The target was a nickel superoxide dismutase from Chloroflexota.

Target sequence: MFNPIGWTKPEIAQAHCDIPCGIYDPVSAKIAAQTVQKMVLRMQALERPGDGDAAGFADYANKIARYVEVKEQHAETCKHELAVLWADYGWPNTPAGFDVHATFNSAIKLAGQCKQNVDMAKCEELVSACDAIAAAFWATKGETYSDPHSAARYGS

Starting minibinder: NQDEFLQQVMRATRAIRRFLRRHGYYDYDYYYYYDDDYWLTPEGRRLFRALVIIAVLRIAANQ

All structures and effects on binding described here were computed, and none was measured in a laboratory.

Trial 1 made the swaps R14->L in the binder's first helix and I53->M in its second, and predicted binding was comparable to that of the starting design. R14 had lain against target Q116 and hydrogen-bonded to its backbone, which a leucine side chain cannot do, and L14 found no lasting partner. M53 kept isoleucine's contacts with target A61 and N62 but lost A65, while binder M10 gained target E72. The losses appeared tolerable, and the starting design remained the incumbent.

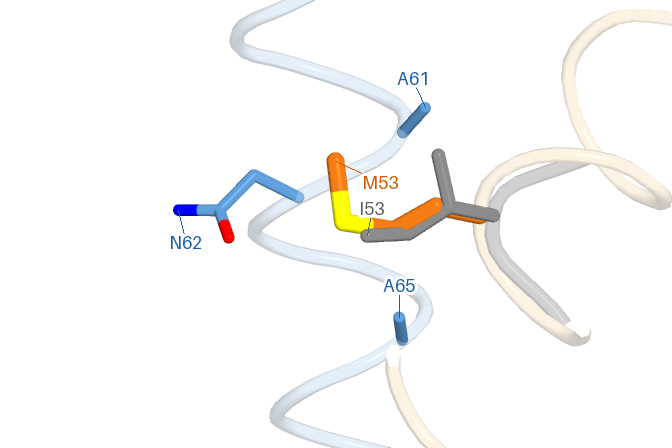
I53->M beside target A61, N62 and A65, with the old side chain gray, the new one orange and target residues blue. Dashes in these pictures mark polar contacts in a single prediction; the discussion ignores those that don't recur across predictions.

Trial 2 paired F5->Y in the first helix with I53->L, and was predicted to underperform the incumbent. F5 had rested on target Y60, whereas the more polar tyrosine lay against target R48. Binder Q63 lost its hydrogen bond to that arginine, and binder Y38 left target E76. L53 kept the same partners as methionine had, so the tyrosine was the likelier cause, though it was never tested alone.

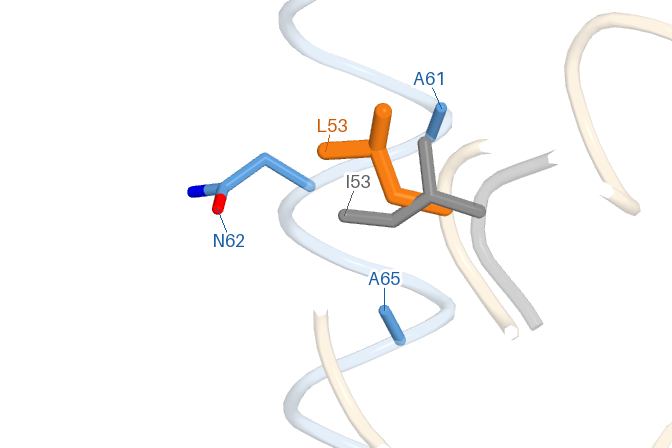
I53->L beside target A61, N62 and A65.

Carrying Y38->K and W39->H in its loop, the binder of trial 3 was about unchanged in predicted binding. Y38 had leaned on target E76, and lysine only grazed it despite the complementary charge. H39 also brushed E76, where tryptophan had held no regular contact, and binder Q2 gained a hydrogen bond to target Y60. The ring at position 38 seemed dispensable, but the incumbent stayed.

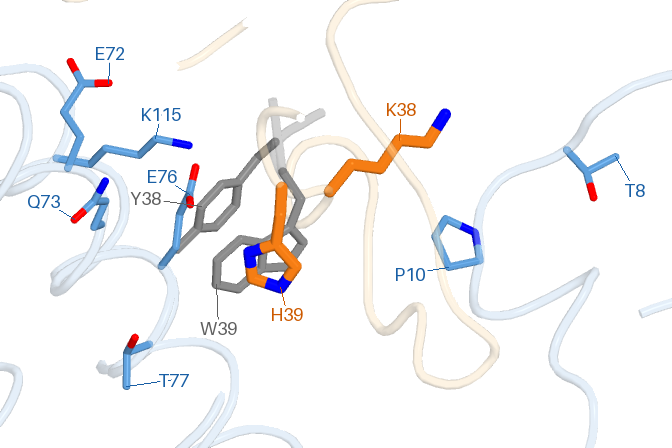
Y38->K and W39->H near target E72, Q73, E76 and K115.

Trial 4 introduced D36->N and Y38->R in the loop along with I53->L, and modelled binding held steady. Neutral N36 gave up the salt bridge to target K115, R38 scarcely reached target E76, and L53 retained only target A61. In a shifted pose, binder V52 gained target V68, while binder R49 and V56 lost target A65 and Y60, respectively. The salt bridge did not look essential, and no swap was kept.

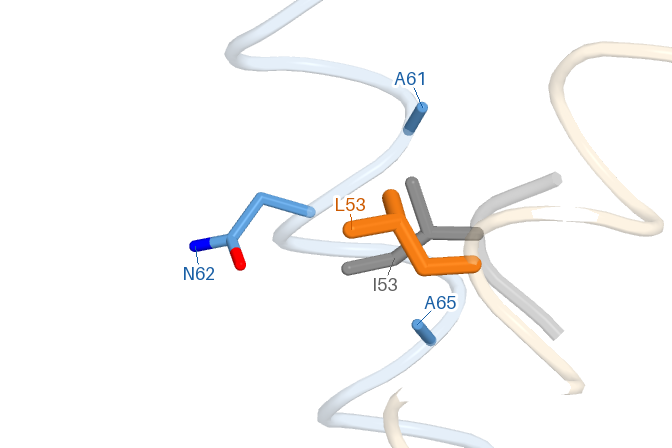
I53->L with target A61, N62 and A65.

With D3->Q in the first helix and I53->A in the second, trial 5 was expected to bind better. D3 had only skimmed target Q44, but glutamine, longer and able to donate hydrogen bonds, reached the backbone of target V118. A53 kept target A61 and released N62 and A65. The binder repositioned: its Q7 hydrogen-bonded to target N117, its Q2 traded the backbone of target M43 for that of Q44, and its R49 left target A65. The smaller alanine may have let the helices reseat, but the credit belonged to the pair, which entered the new incumbent.

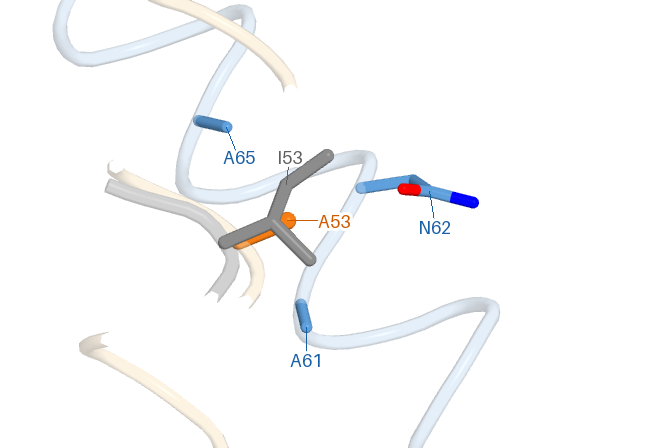
I53->A facing target A61, N62 and A65.

Trial 6 combined Q2->T and Q7->Y, both in the first helix, and fell behind the incumbent in predicted binding. Q2 had lain on target Q44 and bonded to its backbone, which the shorter threonine hardly reached. Q7 had hydrogen-bonded to target N117 and the V118 backbone, and tyrosine made no consistent contact as the pose moved. Losing these polar links plausibly explained the decline.

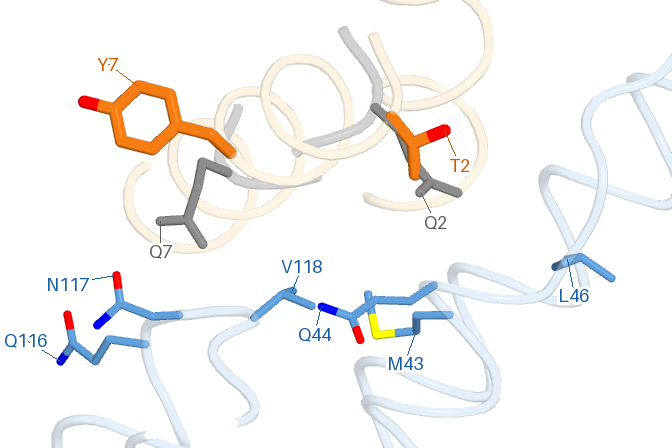
Q2->T and Q7->Y near target Q44, N117 and V118.

Carrying L6->K in the first helix, D29->L in the loop and F48->R in the second helix, the binder of trial 7 was severely impaired in predicted binding. It could not be placed with confidence, so only the old contacts were informative. L6 had nestled against target M43, Q44 and V118, F48 had covered target V68 and E69, and D29 had merely brushed target A13. Putting charges at two hydrophobic contact sites probably did the damage.

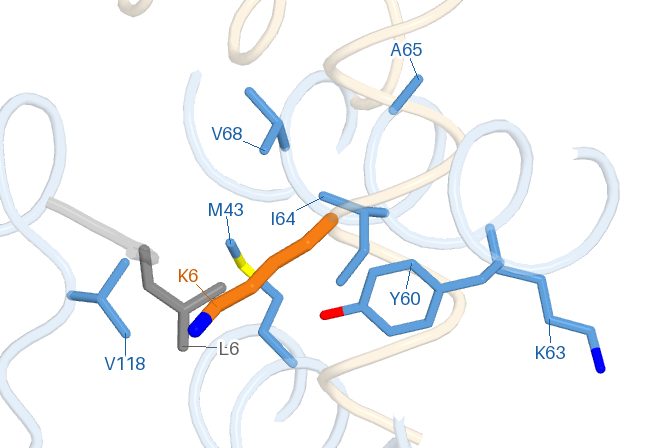
L6->K, overlaid on the earlier design's pose, near target M43, Y60, I64 and V118.

Trial 8 introduced Q2->H and T13->A in the first helix and Y26->D in the loop, and predicted binding tightened. H2 stayed against target Q44 without glutamine's backbone bond. A13 only grazed target V68, on which threonine had rested, and E72; position 26 had no stable partner before or after. Elsewhere, binder Q3 gained a hydrogen bond to target Q44 and binder W39 settled on target E72. Those gains may have helped, as may alanine's preference for helices, but no swap was isolated. All three passed into the new incumbent.

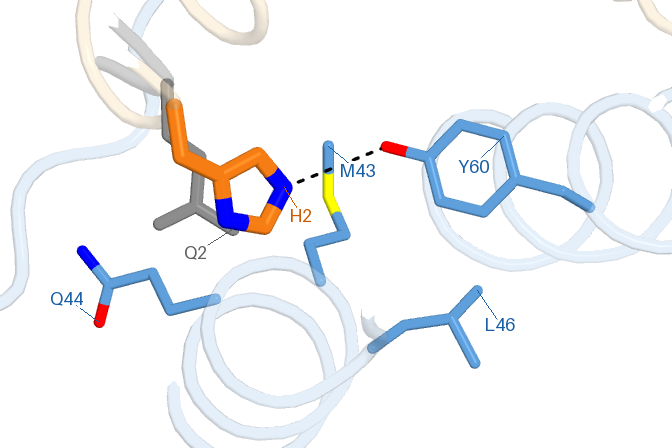
Q2->H beside target M43, Q44, L46 and Y60.

With L6->Q, the loop swap Y30->F and V52->F in the second helix, trial 9 was expected to bind far more poorly. No reliable pose emerged. Glutamine put a polar amide where leucine had met target M43 and V118, and phenylalanine may have been too large for valine's place against target A65. Y30 had made no regular contact, so it was the least likely cause.

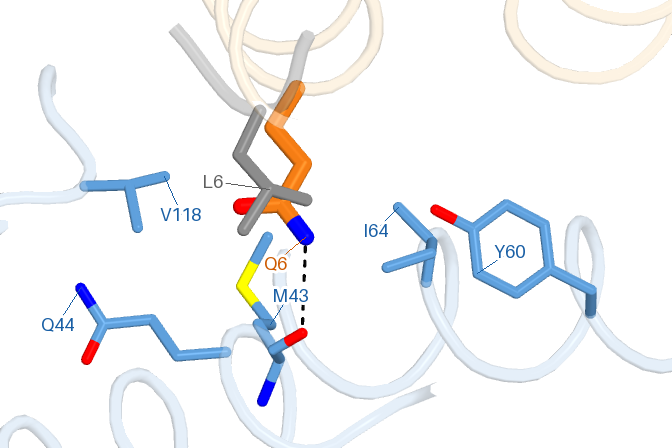
L6->Q among target M43, Q44, Y60, I64 and V118.

Trial 10 combined H2->V, the loop swap Y33->L and F48->R, and was predicted to underperform the incumbent by a wide margin. Its placement was too uncertain to give new contacts. H2 had touched target Q44, Y33 target N3, and F48 target V68 and E69. F48->R had now appeared in two collapses, suggesting that a possible charge pair with E69 could not replace a ring over V68, although other swaps accompanied it both times.

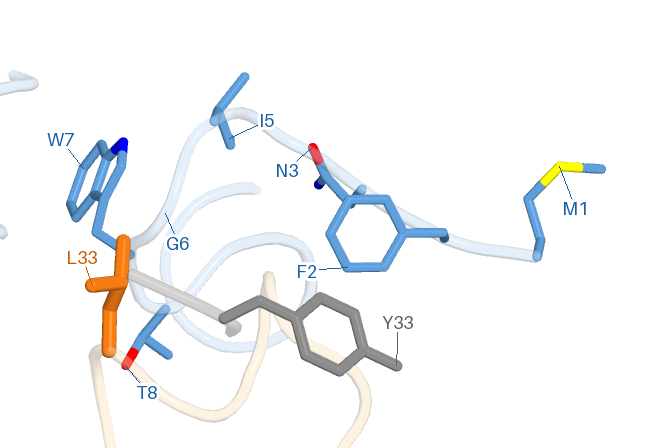
Y33->L, overlaid on the earlier design's pose, near target N3, I5, G6 and W7.

Carrying L6->A and the loop swap Y31->S, the binder of trial 11 was heavily impaired in modelled binding. Alanine still reached target V118 but not M43 or Q44, and serine lost tyrosine's faint contact with target W7. The pose moved, binder H2 left target Q44, and binder Q3 lost its bonds to target Q44 and V118. Position 6 apparently needed bulk as well as hydrophobicity.

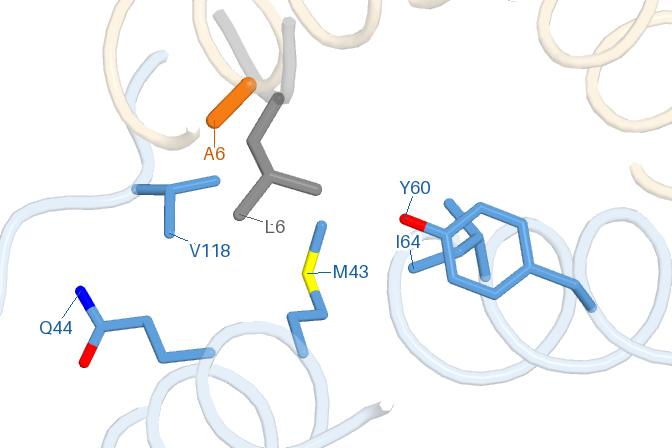
L6->A among target M43, Q44, Y60, I64 and V118.

Trial 12 introduced Y33->Q in the loop and A60->V in the second helix, and predicted binding stayed level. Q33 gave up tyrosine's contact with target N3, while V60 lay on target F57 as alanine had. Binder H2 gained a bond to the target L46 backbone, binder F5 reached target I64, and binder D37 formed a salt bridge with target K115, but binder V56 left target Y60. These changes seemed to balance, and the incumbent stood.

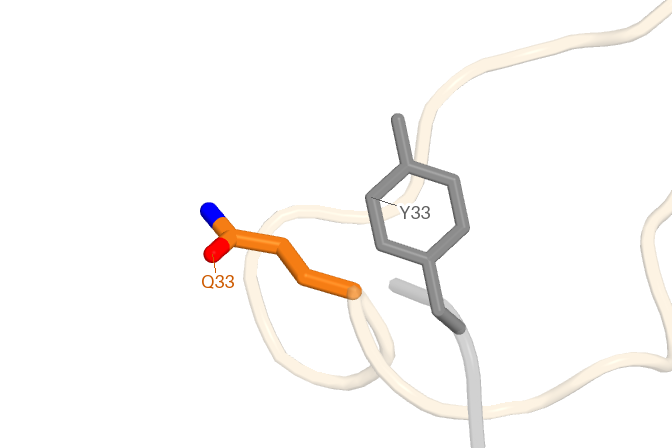
Y33->Q, with the old binder overlaid on the new pose and no target residue near enough to draw.

With L6->I and the loop swap Y34->F, trial 13 was expected to bind much more poorly. Isoleucine kept target M43 and V118 but lost Q44, and F34 kept target I108 but lost G6. Binder Q3 and Q7 lost their bonds to the target V118 backbone, and Q3 also its bond to target Q44, although binder R14 regained the target Q116 backbone. Isoleucine's branch near the main chain may have fitted badly, but the missing tyrosine hydroxyl could also have contributed.

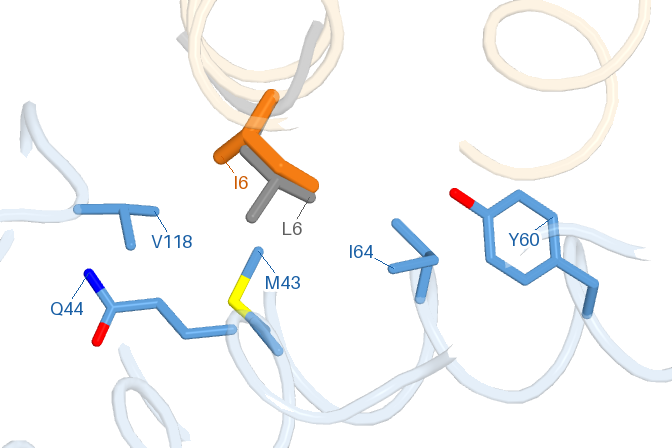
L6->I among target M43, Q44, Y60, I64 and V118.

Trial 14 combined L6->F and R17->K in the first helix with D29->N in the loop, and roughly matched the incumbent in predicted binding. Phenylalanine preserved leucine's contacts with target M43, Q44 and V118. K17 kept the salt bridge to target E72 and added one to E76, still near the like charge of target K115. N29, previously without a partner as aspartate, grazed target A13.

The pose shifted, costing binder H2 and Q3 their contacts, while binder R14 bonded to the target Q116 backbone and binder D37 engaged target E76 and K115. A large hydrophobic residue at position 6 thus seemed acceptable even without Q3's bonds. The incumbent was retained.

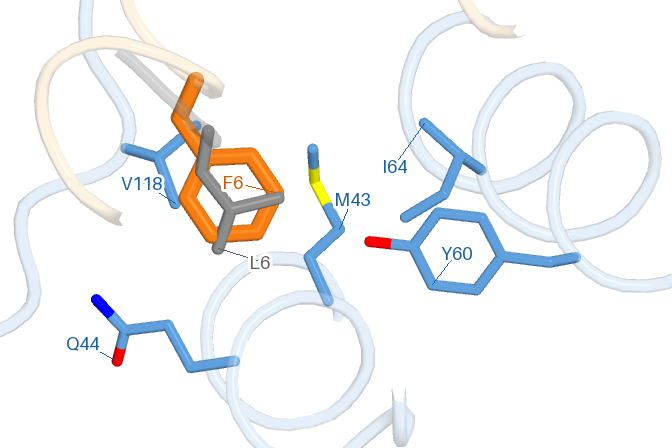
L6->F among target M43, Q44, Y60, I64 and V118.

Carrying V9->S, A13->R and R14->L, all in the first helix, the binder of trial 15 was greatly impaired in predicted binding. It had no dependable pose. V9 had lightly touched target I64 and V68, A13 had skimmed target V68 and E72, and R14 had lain on target Q116. Since R14->L had been tolerated in trial 1, suspicion fell on arginine crowding position 13 or serine weakening the hydrophobic face.

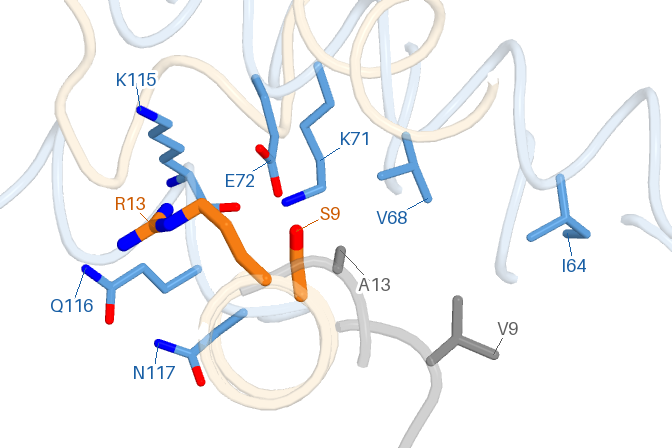
V9->S and A13->R, overlaid on the earlier design's pose, near target I64, V68, K71 and E72.

Trial 16 introduced L6->R, the loop swap Y31->W and V52->T, and modelled binding loosened sharply. The binder's position could not be resolved with confidence. Arginine brought charge to the site at target M43 and V118, and threonine added a hydroxyl where valine had met target A65; Y31 had only brushed target W7. The result fitted the other polar swaps at position 6 without isolating that position.

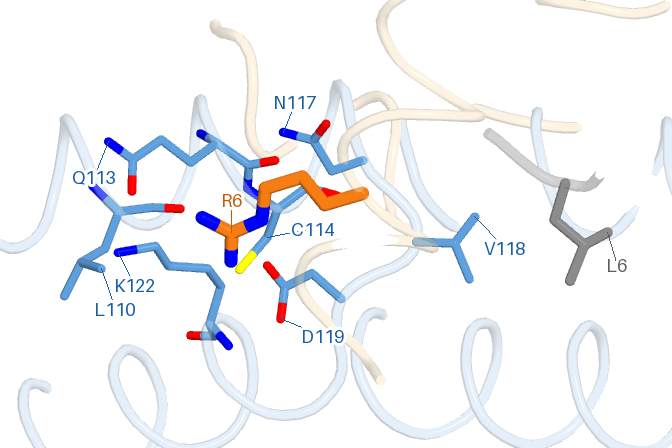
L6->R, overlaid on the earlier design's pose, near target Q113, C114, N117 and V118.

The best design was that of trial 8, carrying Q2->H, D3->Q, T13->A, Y26->D and I53->A. It was predicted to bind far better than the starting design, with a confidently modelled interface.

Final sequence: NHQEFLQQVMRAARAIRRFLRRHGYDDYDYYYYYDDDYWLTPEGRRLFRALVAIAVLRIAANQ

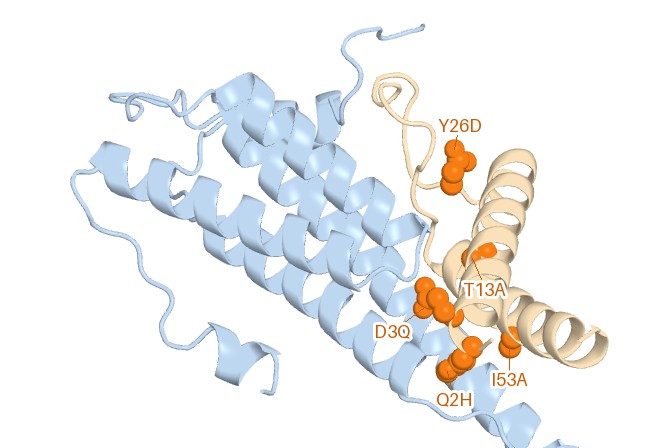
The final complex, with the target pale blue, the binder pale orange and side chains that differ from the start as orange spheres.

The predictions favored a binder with a substantial hydrophobic residue at position 6, against target M43, Q44 and V118. Leucine or phenylalanine served, whereas every variant with alanine, isoleucine or a polar or charged residue there fared far worse, always alongside other swaps. Glutamines at binder positions 3 and 7 supplied hydrogen bonds around target Q44 and V118. Binder M10, never varied, lay between target V68, K71 and E72 and the Q116 to V118 stretch, and a positive residue at position 17 paired with target E72.

Along the second helix, the favored design placed F48 over target V68 and E69, R49 against target E69, and V52, A53, V56, L57 and A60 along the target surface from F57 to A65. Alanine at positions 13 and 53 accompanied the predicted gains, while loop positions 33, 36 and 38 tolerated change. Subject to the same caveat about combined swaps, the predictions argued against arginine at 13 or 48, serine at 9, tyrosine at 5 or 7, and a bulky or polar residue at 52.